Engineer: The target is the Arabidopsis thaliana F-box protein At1g48060: MKPQEEEEKNENMARKRSKSSSSLSIPLDIATDIFLRLPAKSVVRFSCVAKHWSSITTAPYFTNSFETRPNLLFFFKEADRFFVVTVPKPNRRPNESVSHTSSQILDSYQTPYPKHSCFTIKTESVHGLICFQRGTKPIVWNPTMRKFKPLRKPDKSWESLTVFLGYDPLERTHKVVAMPCDKASDECRILTLGSADQESWRTVKTNYKHHPSRGNRKNNYGPCRCINGVLYYLAEIDRHRLIGKFAFLGHSNVKNSLPMWVLEGEKKGEWSTYNFLPLSHYDRRLEFHFKLIGITNDGELIYVPNTVFKTFEVIYIDPIRKTFSLVKYEGVADKGFRQRNGLGEDKPLRGIQYSPNHVETLLSL

The starting binder is a nanobody: DVQLVESGGGLVQPGGSLRLSCVASGFTFDRYSMGWVRQAPGKGLEWVSSLSYRGDTGYADSVKGRFAISRDNAKNTLYLQMNRLKPEDTAVYYCAAQIEITWFGETQFKYAGQGTQVTVSS

How does it sit on the target?

Analyst: Every structure and outcome here comes from computational prediction of the interface, with nothing measured. Numbering is sequential along each chain, not by an antibody scheme.

The binder's W103 lies against target strand residues F75, F76, K77, F82 and Q353. Binder R31, Y32 and Y53 meet the target stretch from R284 to F290. Binder R54, D61 and K64 form salt bridges with target E313, K347 and D346, respectively.

Engineer: Binder S50 only grazes target F309. What does S50→F do?

Analyst: Predicted affinity stays about the same, so the start remains the working design. The ring packs against target T307, F309 and P348, while binder S52 loses its contact with F309. One patch of packing may simply replace another.

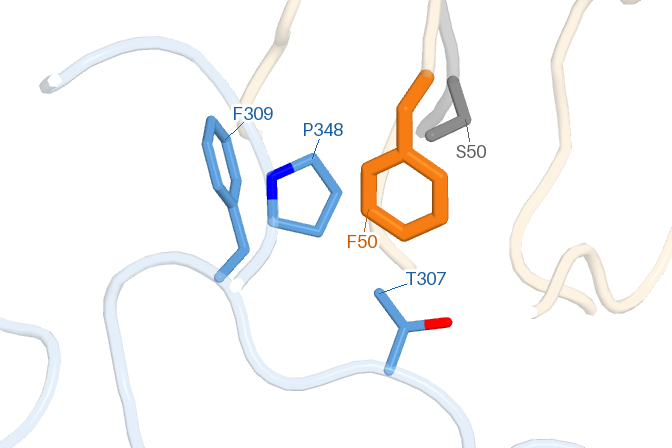
S50→F beside target T307, F309 and P348, with the old side chain gray, the new one orange and target residues blue. Here and below, any dashes link polar atoms that lie close in one sampled model; some don't hold up in repeat predictions, and the text doesn't count them.

Engineer: Binder S52 rests against target F309. What about S52→L?

Analyst: There is little change in predicted affinity, and serine stays. Leucine reaches target T307 as well as F309, but extra nonpolar contact here seems to be worth little.

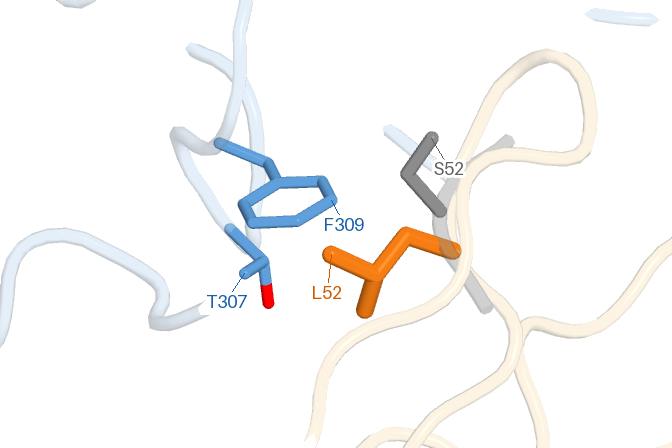
S52→L with target T307 and F309.

Engineer: Back at binder S50, on the edge of target F309, how does S50→D fare?

Analyst: Predicted affinity increases, and this becomes the working design. Aspartate packs against target F309 and forms a salt bridge with target R350, which binder W47 now contacts too. Since phenylalanine adds packing without benefit, the charge pairing is the likely reason.

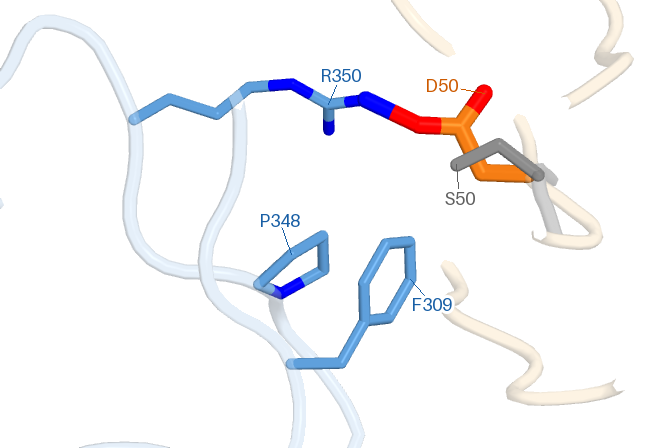
S50→D with target F309, P348 and R350.

Engineer: Binder T57 lightly brushes target F309 and D346. What happens with T57→G?

Analyst: Predicted affinity decreases sharply, so threonine is kept. Glycine makes the same faint contacts, which leaves the drop unexplained. Its greater flexibility may unsettle a backbone that the branched threonine helps hold extended.

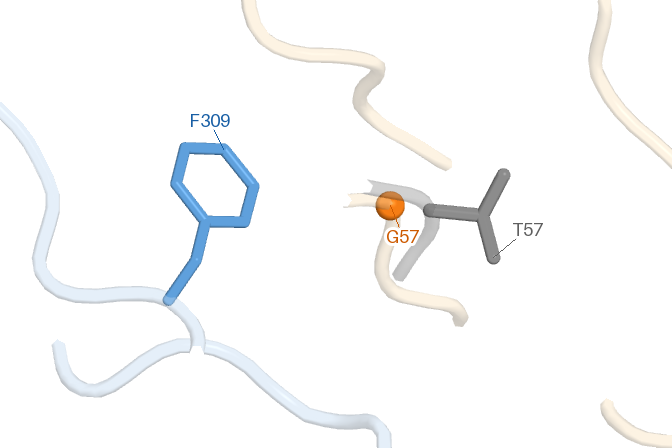
T57→G with target F309.

Engineer: Binder T107 has no consistent contact with the target. And T107→V?

Analyst: That leaves predicted affinity essentially level, and the mutation is not carried forward. Valine finds no steady partner either, probably because it reaches no farther than threonine.

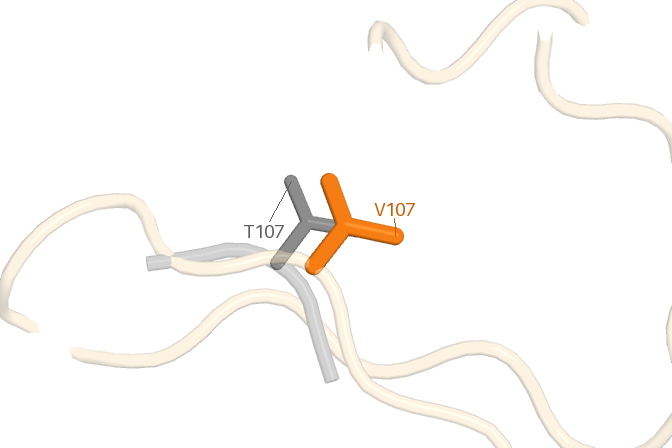
T107→V, with no target residue near enough to draw.

Engineer: What if that same unengaged threonine is mutated by T107→W?

Analyst: Predicted affinity increases, and W107 joins D50 in the working design. Tryptophan packs against target R350, although the backbone hydrogen bond between binder I101 and target G351 is lost. The large ring plausibly spans a gap that valine cannot, and aromatic faces suit arginine's flat, positive end.

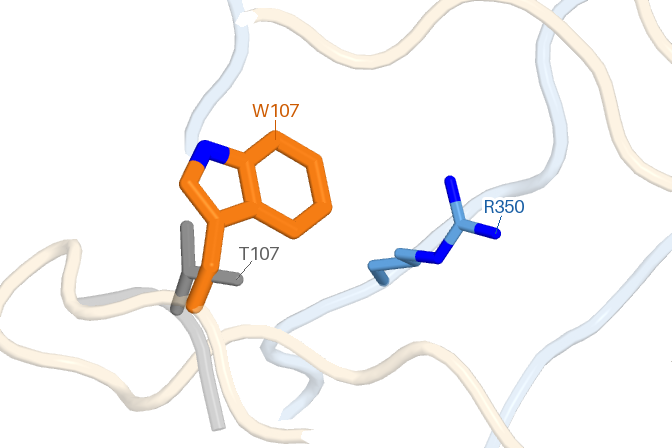
T107→W with target R350.

Engineer: Binder D50 touches target F309 and pairs with R350. What does D50→I give?

Analyst: A large decrease in predicted affinity, so D50 stays. The binder cannot be placed reliably, leaving no new contacts to read. Isoleucine cannot form the salt bridge, but neither can serine or phenylalanine, so its branched shape may also fit poorly.

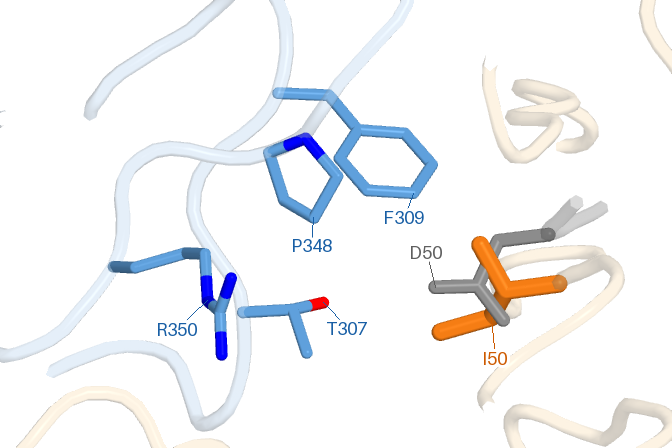
D50→I with target T307, F309, P348 and R350.

Engineer: Binder Y32 lies against target F288. How about Y32→H?

Analyst: Predicted affinity decreases steeply, and the working design keeps tyrosine. No trustworthy binding arrangement emerges. Perhaps the smaller, more polar histidine cannot replace tyrosine's aromatic packing or its support of the binder loop.

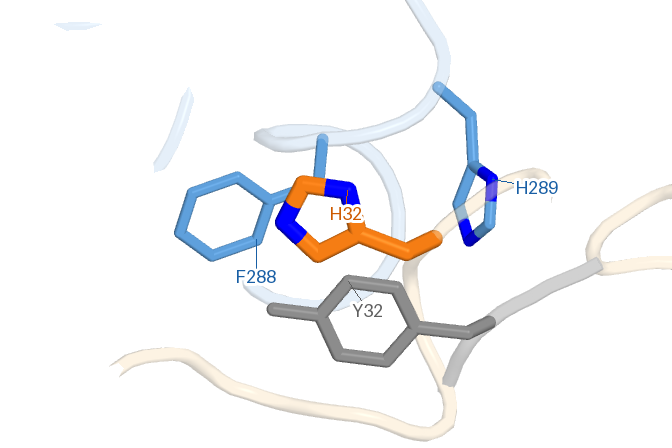
Y32→H with target F288 and H289.

Engineer: Binder R31 forms a salt bridge with target E287, touches F288 and hydrogen-bonds to H289 and the R284 backbone, close to R284's positive charge. Binder F104 skims target T120. What about R31→Q/F104→S?

Analyst: The pair makes no appreciable difference to predicted affinity and is set aside. Q31 packs against target R285 and F288, and its backbone still bonds to H289. S104 only brushes target K77 and C118. Losing an attraction and a repulsion at position 31 may balance out, though the mutations are not separated.

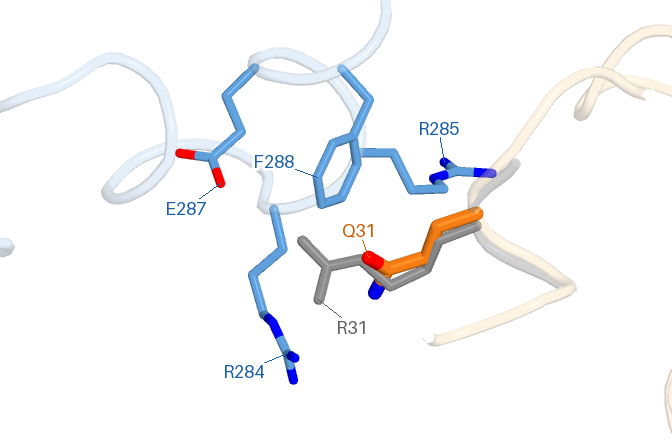
R31→Q with target R284, R285, E287 and F288.

Engineer: Binder Y32 contacts target F288, and binder I99 hydrogen-bonds through its backbone to target R350. What comes of Y32→I/I99→W?

Analyst: Predicted affinity decreases greatly, and neither mutation is kept. The modelled placement is too uncertain to assign contacts. As with histidine, losing Y32 may be the problem, but a bulky tryptophan at 99 could also contribute.

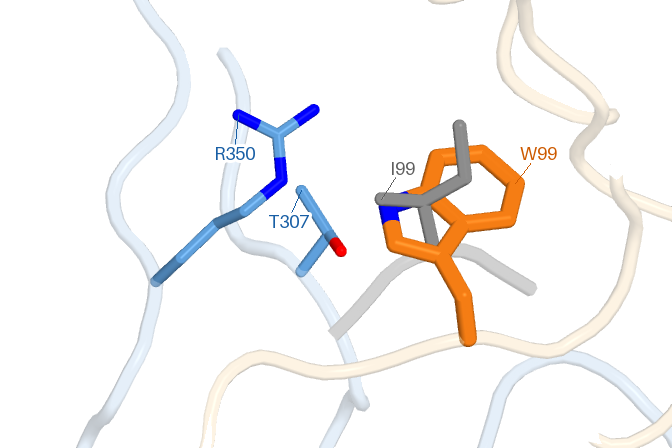
I99→W with target T307 and R350, the old binder overlaid on the new pose.

Engineer: Binder I101 leans on target R350, while binder F104 hardly reaches target T120. How does I101→Q/F104→Q do?

Analyst: Together they increase predicted affinity, and both enter the working design. Q101 still packs against target R350 and regains the backbone hydrogen bond with G351. Q104 just grazes target C118 and F119. The restored bond may help, as may a polar residue replacing a little-used hydrophobic ring, but neither mutation can be credited alone.

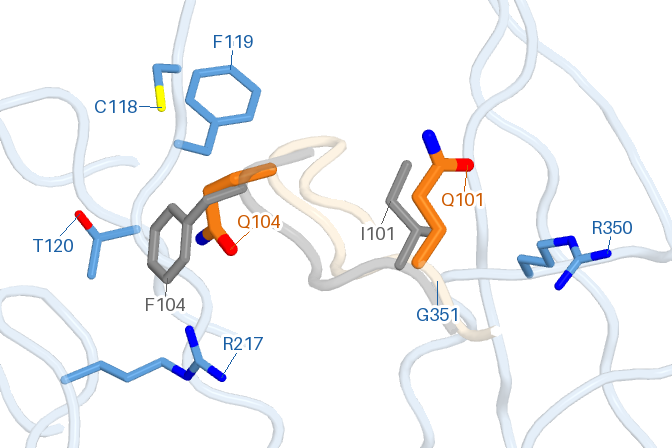
I101→Q/F104→Q with target C118, F119, T120, R217, R350 and G351.

Engineer: Binder W103 nestles among target F75, F76, K77, F82 and Q353, with its backbone bonded to K77. What about W103→M?

Analyst: Predicted affinity holds roughly steady, and tryptophan remains. Methionine loses target K77, keeps the other partners and adds F119. A flexible hydrophobic side chain apparently serves this phenylalanine-rich patch about as well as a large ring.

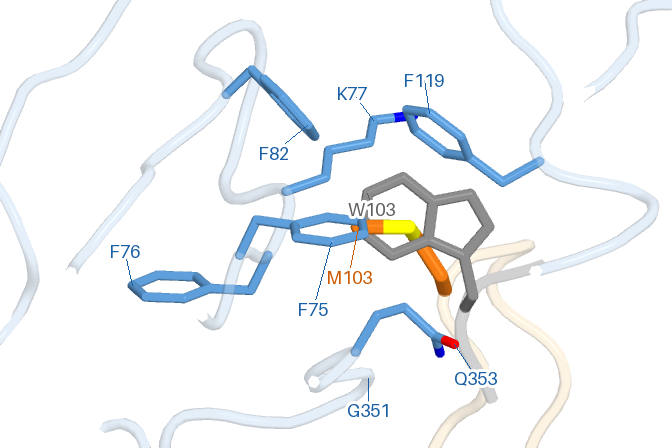
W103→M with target F75, F76, K77, F82, F119, G351 and Q353.

Engineer: Binder D56 sits against target F309. What follows from D56→A?

Analyst: Predicted affinity decreases, so aspartate is retained. Alanine makes only glancing contact with target F309 and K310. The shorter side chain probably gives up useful packing, and possibly some attraction to that lysine.

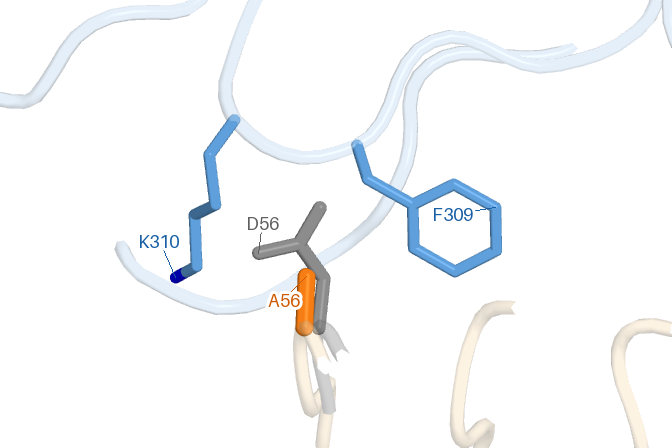
D56→A with target F309 and K310.

Engineer: Binder Y53 packs against target L286 and H289, and its backbone bonds to R285. And Y53→N?

Analyst: With asparagine, predicted affinity decreases, so Y53 stays. N53 hydrogen-bonds to the target's R285 backbone and to H289, which it still packs against, but it misses L286. Binder R31 also loses its backbone bond to target H289. The new polar contacts seem not to repay those losses.

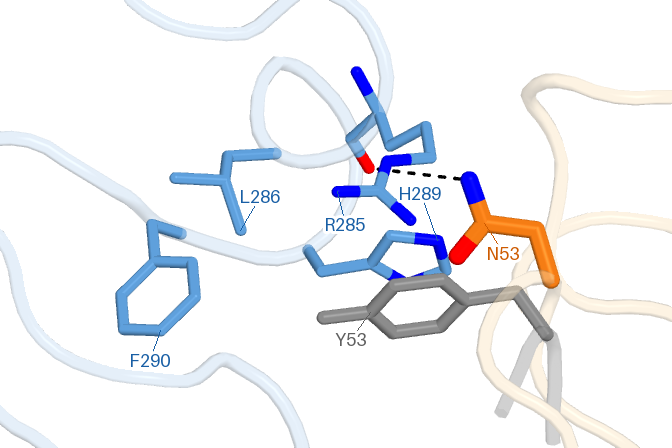
Y53→N with target R285, L286, H289 and F290.

Engineer: Which design ranks highest overall?

Analyst: The one carrying S50→D/I101→Q/F104→Q/T107→W. Its predicted affinity is far above the start's, and its interface is modelled with confidence. Its sequence is: DVQLVESGGGLVQPGGSLRLSCVASGFTFDRYSMGWVRQAPGKGLEWVSDLSYRGDTGYADSVKGRFAISRDNAKNTLYLQMNRLKPEDTAVYYCAAQIEQTWQGEWQFKYAGQGTQVTVSS

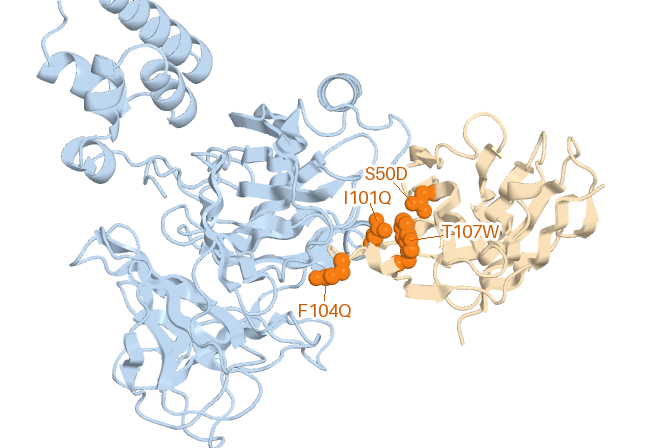
The whole final complex, with the target pale blue, the binder pale orange and side chains that differ from the start as orange spheres.

Engineer: So what does this target want from a binder?

Analyst: The predictions favor surrounding target R350 with an aspartate at binder position 50 and a tryptophan at 107, alongside the glutamine pair at 101 and 104. They favor binder tyrosines at 32, against target F288, and at 53, against L286 and H289. Binder 56 does better with aspartate than alanine, and the hydrophobic patch around binder 103 accepts tryptophan or methionine. The salt bridges from binder R54, D61 and K64 persist, though no mutation tests them.

Extra hydrophobic bulk at binder 50 or 52 brings no predicted gain. The changes to avoid are isoleucine at 50, glycine at 57, and smaller replacements like those tried at 32, 53 and 56.